# A nanobody against an unannotated Nocardioides psychrotolerans protein

The target was an unannotated protein from Nocardioides psychrotolerans, possibly a single domain of it.

Target sequence: MRFVIFVIDSDTNTGGPGEMAAIDAFNDKLRANGHWVMAFGMQKPGADSIQSPDEFYSGQWIIEAEDLDTAQALAAEGSKACNRRVELRAFL

Starting nanobody, numbered sequentially along the chain: QVQLQESGGGLVQAGGSLRLSCAVSGIKVSENYMYWYRQAPGKQRELVAIIFDDGETLYADSAKGRFTISRDNTKNTVYLQMDNLKPEDTAVYYCNALIGPKMYWGQGTQVTVSS

Structure prediction before any mutation:
Amino acid sequence: MRFVIFVIDSDTNTGGPGEMAAIDAFNDKLRANGHWVMAFGMQKPGADSIQSPDEFYSGQWIIEAEDLDTAQALAAEGSKACNRRVELRAFL
Amino acid sequence: QVQLQESGGGLVQAGGSLRLSCAVSGIKVSENYMYWYRQAPGKQRELVAIIFDDGETLYADSAKGRFTISRDNTKNTVYLQMDNLKPEDTAVYYCNALIGPKMYWGQGTQVTVSS
């Protein structure tokens, strides 16, 4: 099954020390265990954005997982790695 | 062989407290990520809390401020302290570990919160 892990960001919490190394380690684990599909970052919304100014999506992982339970566990690991809240959604 | 066994469930009045235990064998709780999930009747199973191998914890929004995950590395046991329980917390609670691509589950323990 495929899922999206959305990274939720704001102007007041842009990450912590060593987050790039933690994100790289999480990505490597996703690849090693067969969960990796893709990941990418997104720019902060501009003045012409339709997104809320308080919180915004700053990136995402697209993952392959056997079930929702596995996807939830991986989402929690991603949240720890990037020191940000995440939202998990299943593909249709 | 990885085995997980939950205990400490039961019937409790709303506003009450319970402490769940998960006895673990075959892996060390100090070296693995350990999870609590729950499944309410007719609903999908959902993640409640995680304790990482470095001792850091994360919680689902529904659990924050009310539930506390912890562990005793000497007893190889994971705990879930549940305070200010609500009828919506009624579920089977499962202890879990994800090791490589495989999830290992306990049998679950029933928590019932009466109004």
């Amino acid at each position: 099954m495929r899922f999206v892990i959305f990274v939720i960001d704001s102007d007041t919490n842009t990450g912590g020390p060593g987050e790039m190394a933690a994100i790289d380690a999480f990505n490597d684990k996703l690849r090693a265990n067969g969960h990796w599909v893709m990941a990418f970052g997104m720019q902060k919304p501009g003045a012409d954005s339709i997104q809320s100014p308080d919180e915004f999506y700053s990136g995402q992982w697209i993952i392959e997982a056997e079930d929702l339970d596995t996807a939830q566990a991986l989402a929690a690991e991603g949240s720890k790695a990037c020191n940000r809240r995440v939202e998990l959604r299943a593909f249709l | 062989q990885v085995q997980l066994q939950e205990s400490g469930g039961g019937l409790v009045q709303a506003g009450g407290s319970l402490r769940l235990s998960c006895a673990v064998s075959g892996i060390k709780v100090s070296e693995n990520y350990m999870y609590w999930y729950r499944q309410a009747p007719g609903k999908q199973r959902e993640l409640v809390a995680i304790i990482f191998d470095d001792g850091e914890t994360l919680y689902a929004d529904s659990a924050k401020g009310r539930f506390t995950i912890s562990r005793d590395n000497t007893k190889n046991t994971v705990y879930l302290q549940m305070d200010n329980l609500k009828p919506e917390d009624t579920a089977v609670y499962y202890c879990n570990a994800l090791i490589g691509p495989k999830m290992y589950w306990g049998q679950g323990t029933q928590v019932t919160v009466s109004s």

All structures and binding effects described here were predicted from computer models, and none was measured.

## Trial 1: L58Q and P101D

Changing L58 in CDR2 to glutamine and P101 in CDR3 to aspartate was computed to be favorable. Both positions lay at the fringe of the interface before and after: residue 58 grazed the target's A76, S79 and K80, and residue 101 its N33 and H35. Polar side chains may suit such edges, but the contacts did not explain the gain, and neither change could be credited alone. This design became the current lead.

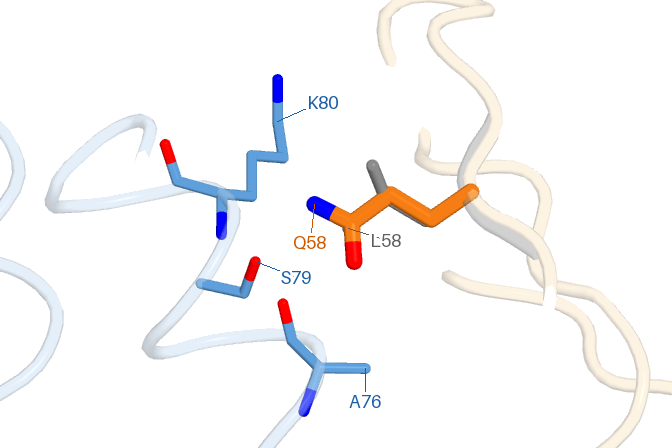
L58Q near the target's A76, S79 and K80, with the old side chain gray, the new one orange and target residues blue. Dashes in these pictures mark polar contacts in a single prediction; the discussion ignores those that don't recur across predictions.

## Trial 2: L98Y

With L98Y in CDR3, the nanobody was predicted to bind more tightly. Leucine had rested against the target's T70 and L74. Tyrosine kept L74, exchanged T70 for A73 and formed a hydrogen bond to the target's H35. The binder's D101 also settled against the target's N33 and H35, hydrogen bonding to the latter. The larger ring probably covered the nonpolar helix surface better while helping to position CDR3 beside the target. The change was carried forward.

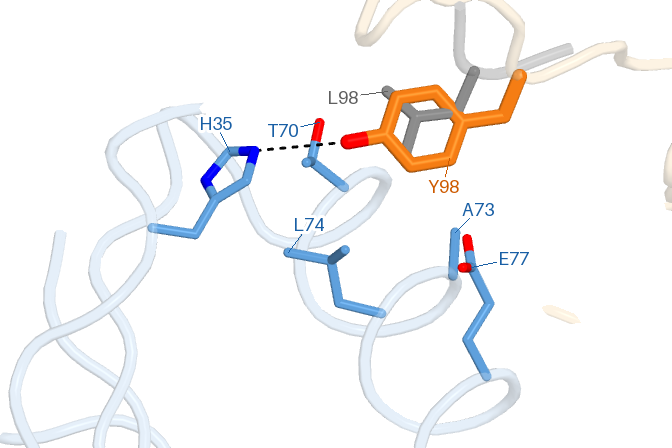
L98Y with the target's H35, T70, A73, L74 and E77.

## Trial 3: E56D

E56D in CDR2 was predicted to be harmless, though no improvement. Aspartate is one methylene shorter than glutamate, yet it retained the salt bridge to the target's K80, whose long, flexible side chain could presumably adjust. The current lead kept E56.

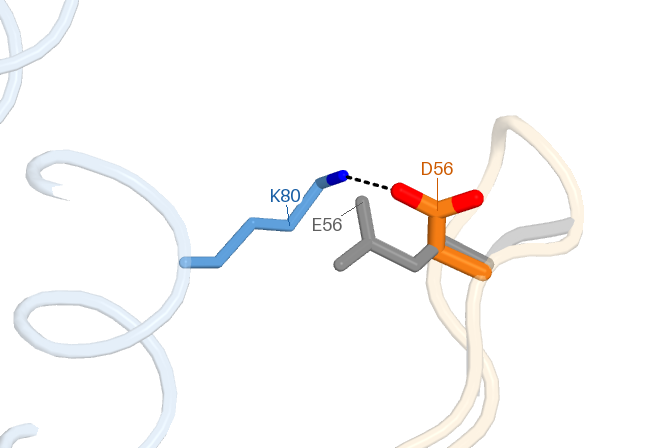
E56D beside the target's K80.

## Trial 4: M103L

The CDR3 change M103L was computed to be strongly unfavorable. Leucine lay against the target's D69 and T70 just as methionine had, but the binder's framework residue R45 lost its backbone hydrogen bond to the target's Q72. Although the two side chains are similar in size and hydrophobicity, leucine is branched and less adaptable, and it may have disturbed the seating of the nanobody on the helix. Methionine stayed.

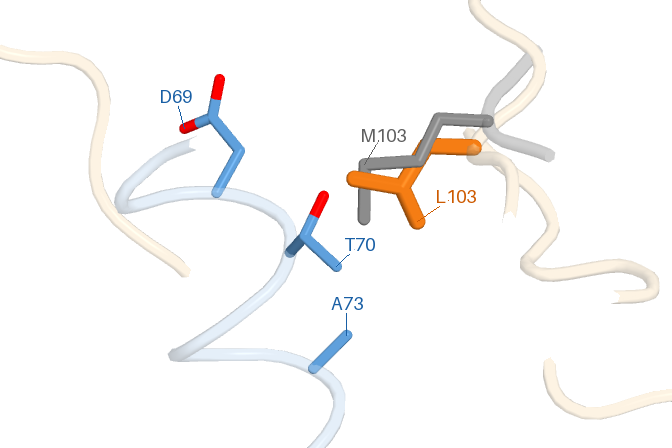
M103L with the target's D69, T70 and A73.

## Trial 5: D101K

Reversing a CDR3 charge with D101K made the design less likely to bind, by the model. Lysine still touched the target's N33 but lost the contact and hydrogen bond with its H35. Nearby, the binder's G100 gained a backbone hydrogen bond to the target's N33, and Y98 shifted from the target's A73 to T70. A short carboxylate can accept a hydrogen bond from histidine, which a charged lysine cannot, and the new backbone bond apparently did not compensate. D101 was retained.

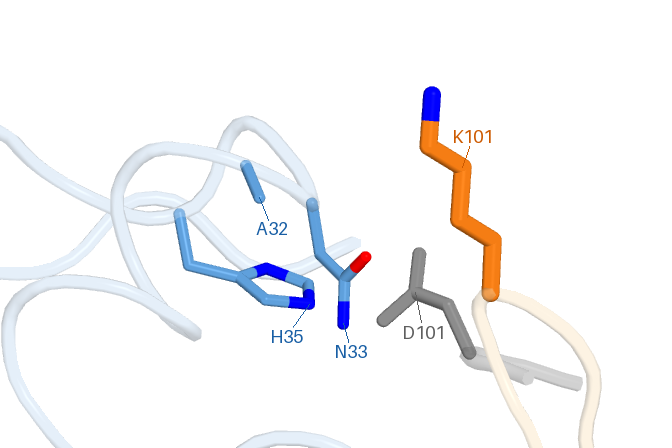
D101K with the target's A32, N33 and H35.

## Trial 6: Y35F and Y98F

Removing the hydroxyls from two binder tyrosines, through Y35F in CDR1 and Y98F in CDR3, was predicted to be very harmful. F35 remained against the target's A73. F98 covered T70, A73 and L74 but could not hydrogen bond to the target's H35. Elsewhere, the binder's R45 lost its backbone bond to Q72, and D101 sat less snugly against H35.

The binder's Y35 had hydrogen bonded to the target's E77 in the starting design, although that bond was not evident in the current lead. This trial alone could not show which hydroxyl mattered, and neither change was kept.

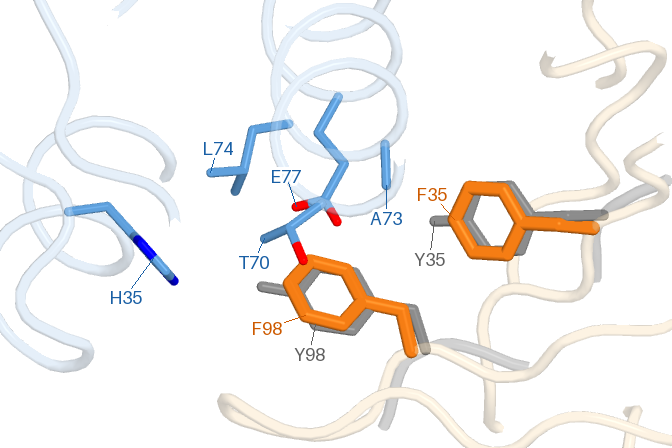
Y98F and Y35F with the target's H35, T70, A73, L74 and E77.

## Trial 7: E56Q

The model found E56Q in CDR2 essentially neutral. Glutamine gave up the salt bridge to the target's K80 but still lay against that lysine. The charge at position 56 therefore seemed dispensable, perhaps because the binder's D54 already paired with K80, and because salt bridges exposed to water often contribute little. The current lead was unchanged.

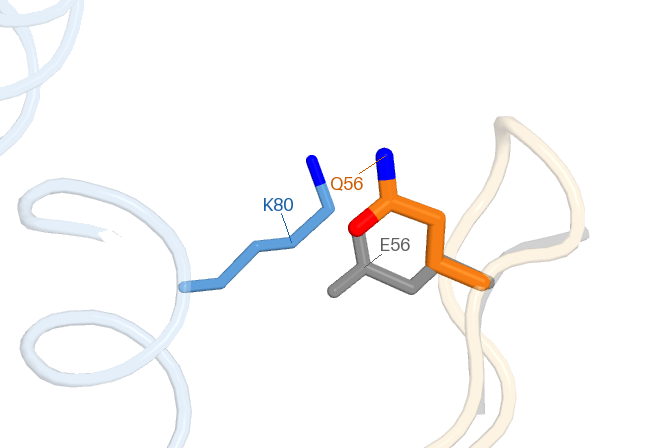
E56Q beside the target's K80.

## Trial 8: Y33N

Y33N in CDR1 was predicted to be helpful. The binder's tyrosine had pressed against the target's E77, whereas the smaller asparagine only brushed it. No new contact accounted for the gain. One possibility is that the ring had crowded the glutamate or shielded its charge from water, a cost that a small polar residue would ease. This design became the current lead.

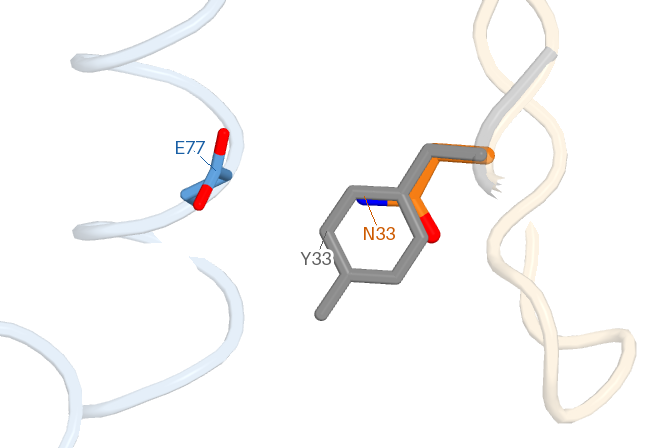
The binder's Y33N beside the target's E77.

## Trial 9: D54K and Q58I

A design with D54K and Q58I, both in CDR2, was predicted to bind more weakly. The salt bridge from D54 to the target's K80 disappeared, and K54 found no lasting partner. I58 made firmer contact with the target's S79 and K80 than glutamine had, and the binder's E56 moved against K80, but F52 lost touch with the target's A76. Repulsion between the two lysines was a plausible cause, though the isoleucine could also have contributed. Both changes were dropped.

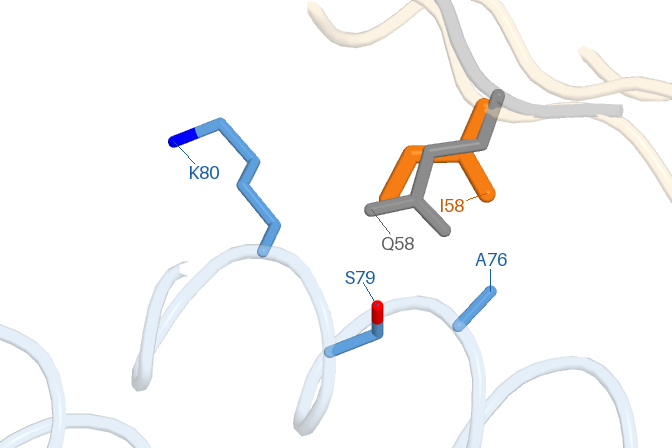
Q58I with the target's A76, S79 and K80.

## Trial 10: I50Y

I50Y in CDR2 left the nanobody far less likely to bind, by the model. Tyrosine met the target's A76, as isoleucine had. Across the interface, however, the binder's D101 lost its contact and hydrogen bond with the target's H35, while Y98 picked up T70. An alanine on a helix lets a partner approach closely, so the longer ring may have lacked room and shifted the nanobody. Isoleucine was kept.

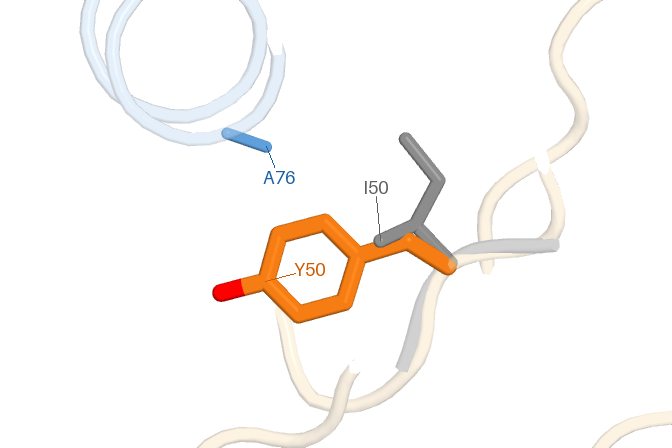
I50Y beside the target's A76.

## Trial 11: Y98A

Trimming the CDR3 tyrosine with Y98A was computed to be unfavorable. Alanine made no persistent contact, giving up the target's A73 and L74 along with the hydrogen bond to its H35. The binder's D101 also came away from H35. This mirrored trial 2 and supported the inference that a large ring at position 98 both covered the helix and helped hold D101 in place. Y98 remained.

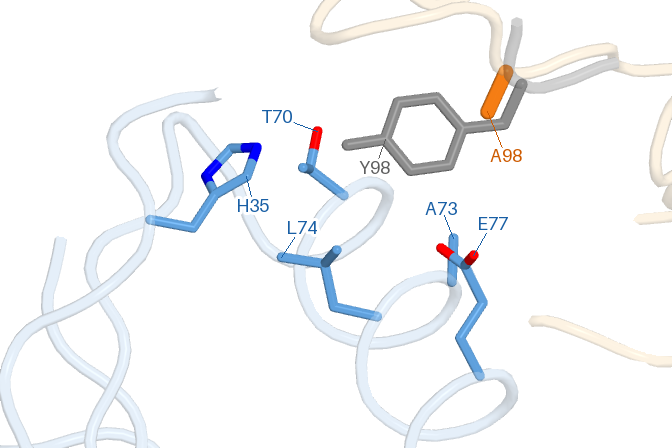
Y98A with the target's H35, T70, A73, L74 and E77.

## Trial 12: Y35K

The CDR1 change Y35K was predicted to be severely harmful. The binder's tyrosine had rested on the target's A73, but with lysine the model could not place the nanobody reliably, so no new contacts could be assigned. Although the target's acidic E77 was nearby, a flexible, charged chain was probably a poor substitute for a ring over this nonpolar spot. The change was discarded.

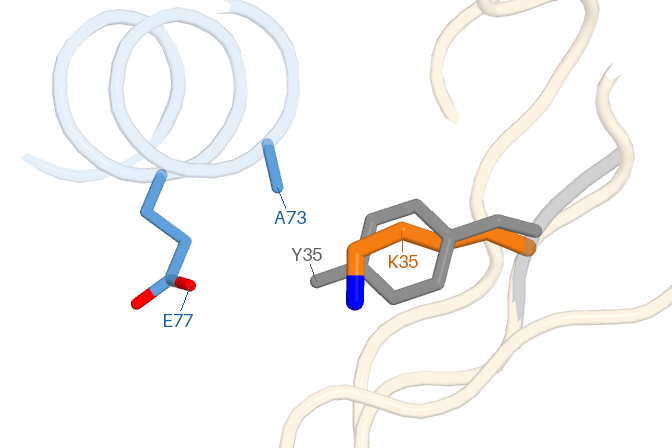
The binder's Y35K with the target's A73 and E77.

## Trial 13: D54Y and D101G

Together, D54Y in CDR2 and D101G in CDR3 were computed to be highly unfavorable. They removed the carboxylates that had formed a salt bridge to the target's K80 and a hydrogen bond to its H35, and no dependable binding arrangement emerged. Losing polar anchors in both loops may have been the cause, but their shares could not be separated. The current lead kept both aspartates.

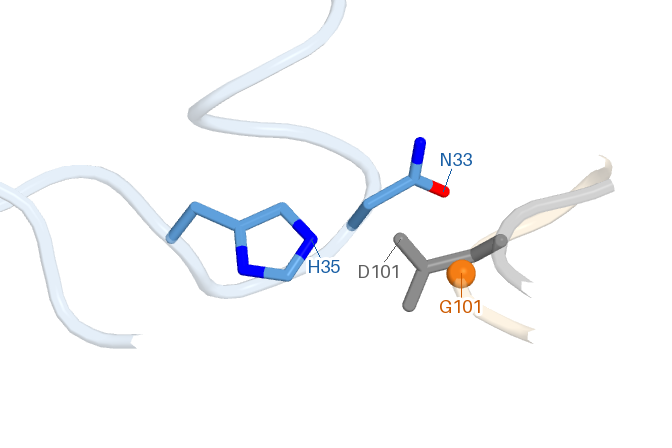
D101G with the target's N33 and H35.

## Trial 14: Q58Y and D101Y

With Q58Y in CDR2 and D101Y in CDR3, the design was predicted to bind much more weakly. Y58 lay against the target's A76, while the binder's I50 and F52 both lost that residue. Y101 touched the target's N33 and H35 without the aspartate's hydrogen bond. The binder's Y37 also lost contact with Q72, and E56 gained some with K80. The new rings seemed to disrupt existing contacts, though neither could be blamed alone. Neither was adopted.

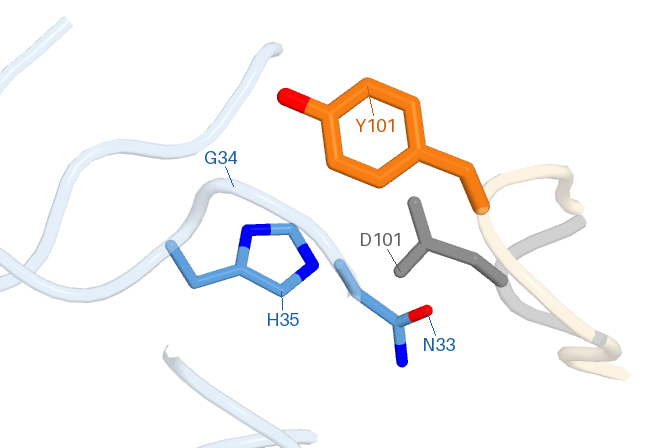
D101Y with the target's N33, G34 and H35.

## Trial 15: M103L

M103L, this time in a lead containing Y33N, was predicted to be very harmful. Leucine preserved the contacts with the target's D69 and T70, but the binder's R45 again lost its backbone bond to Q72. Y98 left the target's A73 and touched K29, and D101 lost its hydrogen bond to H35. A hydrogen bond from the binder's Y35 to E77 and closer contact between R45 and D69 evidently did not make up for this. The repeated result suggested that methionine's shape mattered, and it was retained.

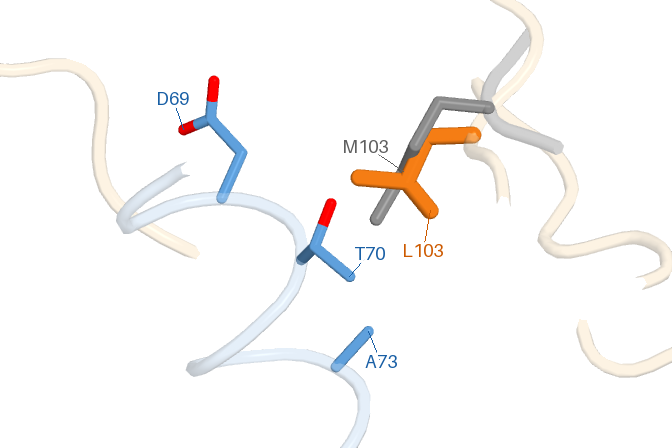
M103L near the target's D69, T70 and A73.

## Trial 16: E56V and Y98F

Combining E56V in CDR2 with Y98F in CDR3 made no appreciable difference to predicted binding. Valine touched the target's K80 without a salt bridge. Phenylalanine covered the target's T70, A73 and L74 without a hydrogen bond to H35.

Unless the changes offset each other, the ring at position 98 mattered more than its hydroxyl. That made Y35F the likelier source of the loss in trial 6, although it was never tested alone and the lead had since changed. The current lead stood.

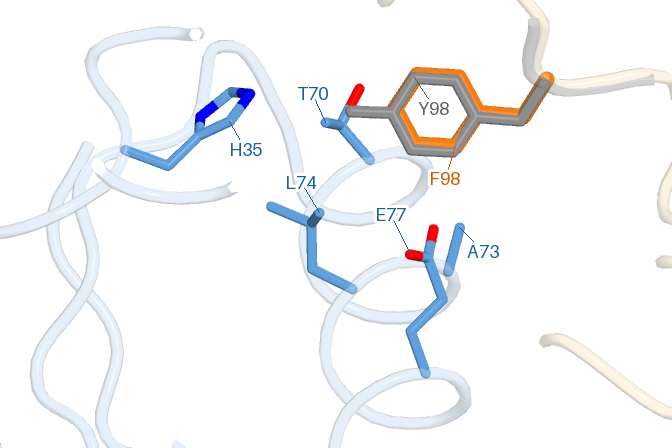
Y98F with the target's H35, T70, A73, L74 and E77.

## Trial 17: D101Y

On its own, D101Y in CDR3 made binding much less likely, by the model. Tyrosine stayed against the target's N33 and hydrogen bonded to the backbone of A32, but lost H35, while the binder's Y98 gained contact with T70. As with lysine, a new bond did not appear to replace the aspartate's bond to histidine. This change could by itself have accounted for trial 14, leaving the effect of Q58Y unresolved. Aspartate was kept.

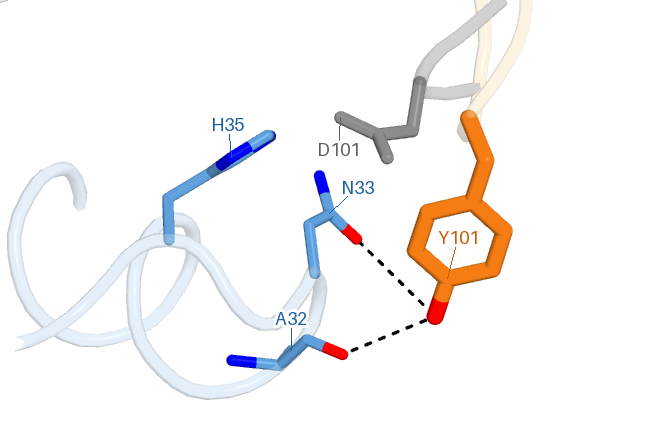
D101Y with the target's A32, N33 and H35.

## The final design

The best design came from trial 8 and carried Y33N, L58Q, L98Y and P101D. It was predicted to bind far more tightly than the starting nanobody, and its interface was modelled with confidence.

Final sequence: QVQLQESGGGLVQAGGSLRLSCAVSGIKVSENNMYWYRQAPGKQRELVAIIFDDGETQYADSAKGRFTISRDNTKNTVYLQMDNLKPEDTAVYYCNAYIGDKMYWGQGTQVTVSS

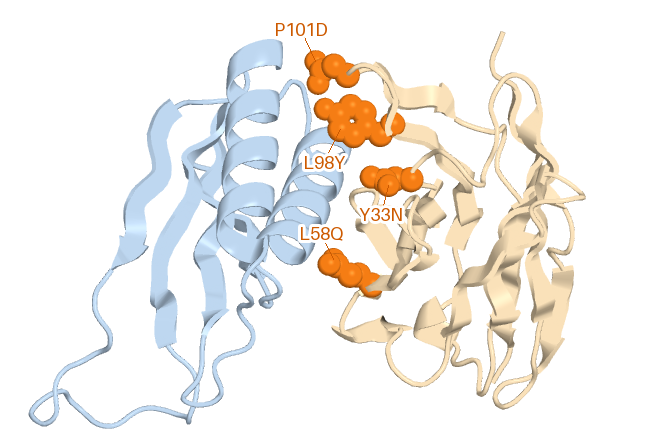
The whole final complex, with the target pale blue, the binder pale orange and the side chains that differ from the start as orange spheres.

## What this target wants from a binder

The predictions favored a close fit along the target's helix from L68 to K80. At one end, the binder's framework residues Y37, Q44, R45, L47 and W105 engaged L68, D69 and Q72, including a salt bridge from R45 to D69. These positions were never varied. Along the helix, the model preferred the binder's flexible M103 against D69 and T70, Y35 over A73, an aromatic ring at 98 over A73 and L74, and the compact I50 against A76, alongside the untested F52.

At the edges, the predictions favored aspartate at binder position 101, facing the target's H35, and a small polar residue at 33, near E77. D54 opposite K80 and glutamine at 58 belonged to the best design, although neither was tested alone. Position 56 tolerated acidic, neutral and nonpolar side chains.

The changes to avoid, by the model, were leucine at 103, tyrosine at 50, alanine at 98, lysine or tyrosine at 101, and lysine or probably phenylalanine at 35. Several of these kept their local contacts while others were lost elsewhere, so the predictions favored side chains that preserved the fit of the whole interface.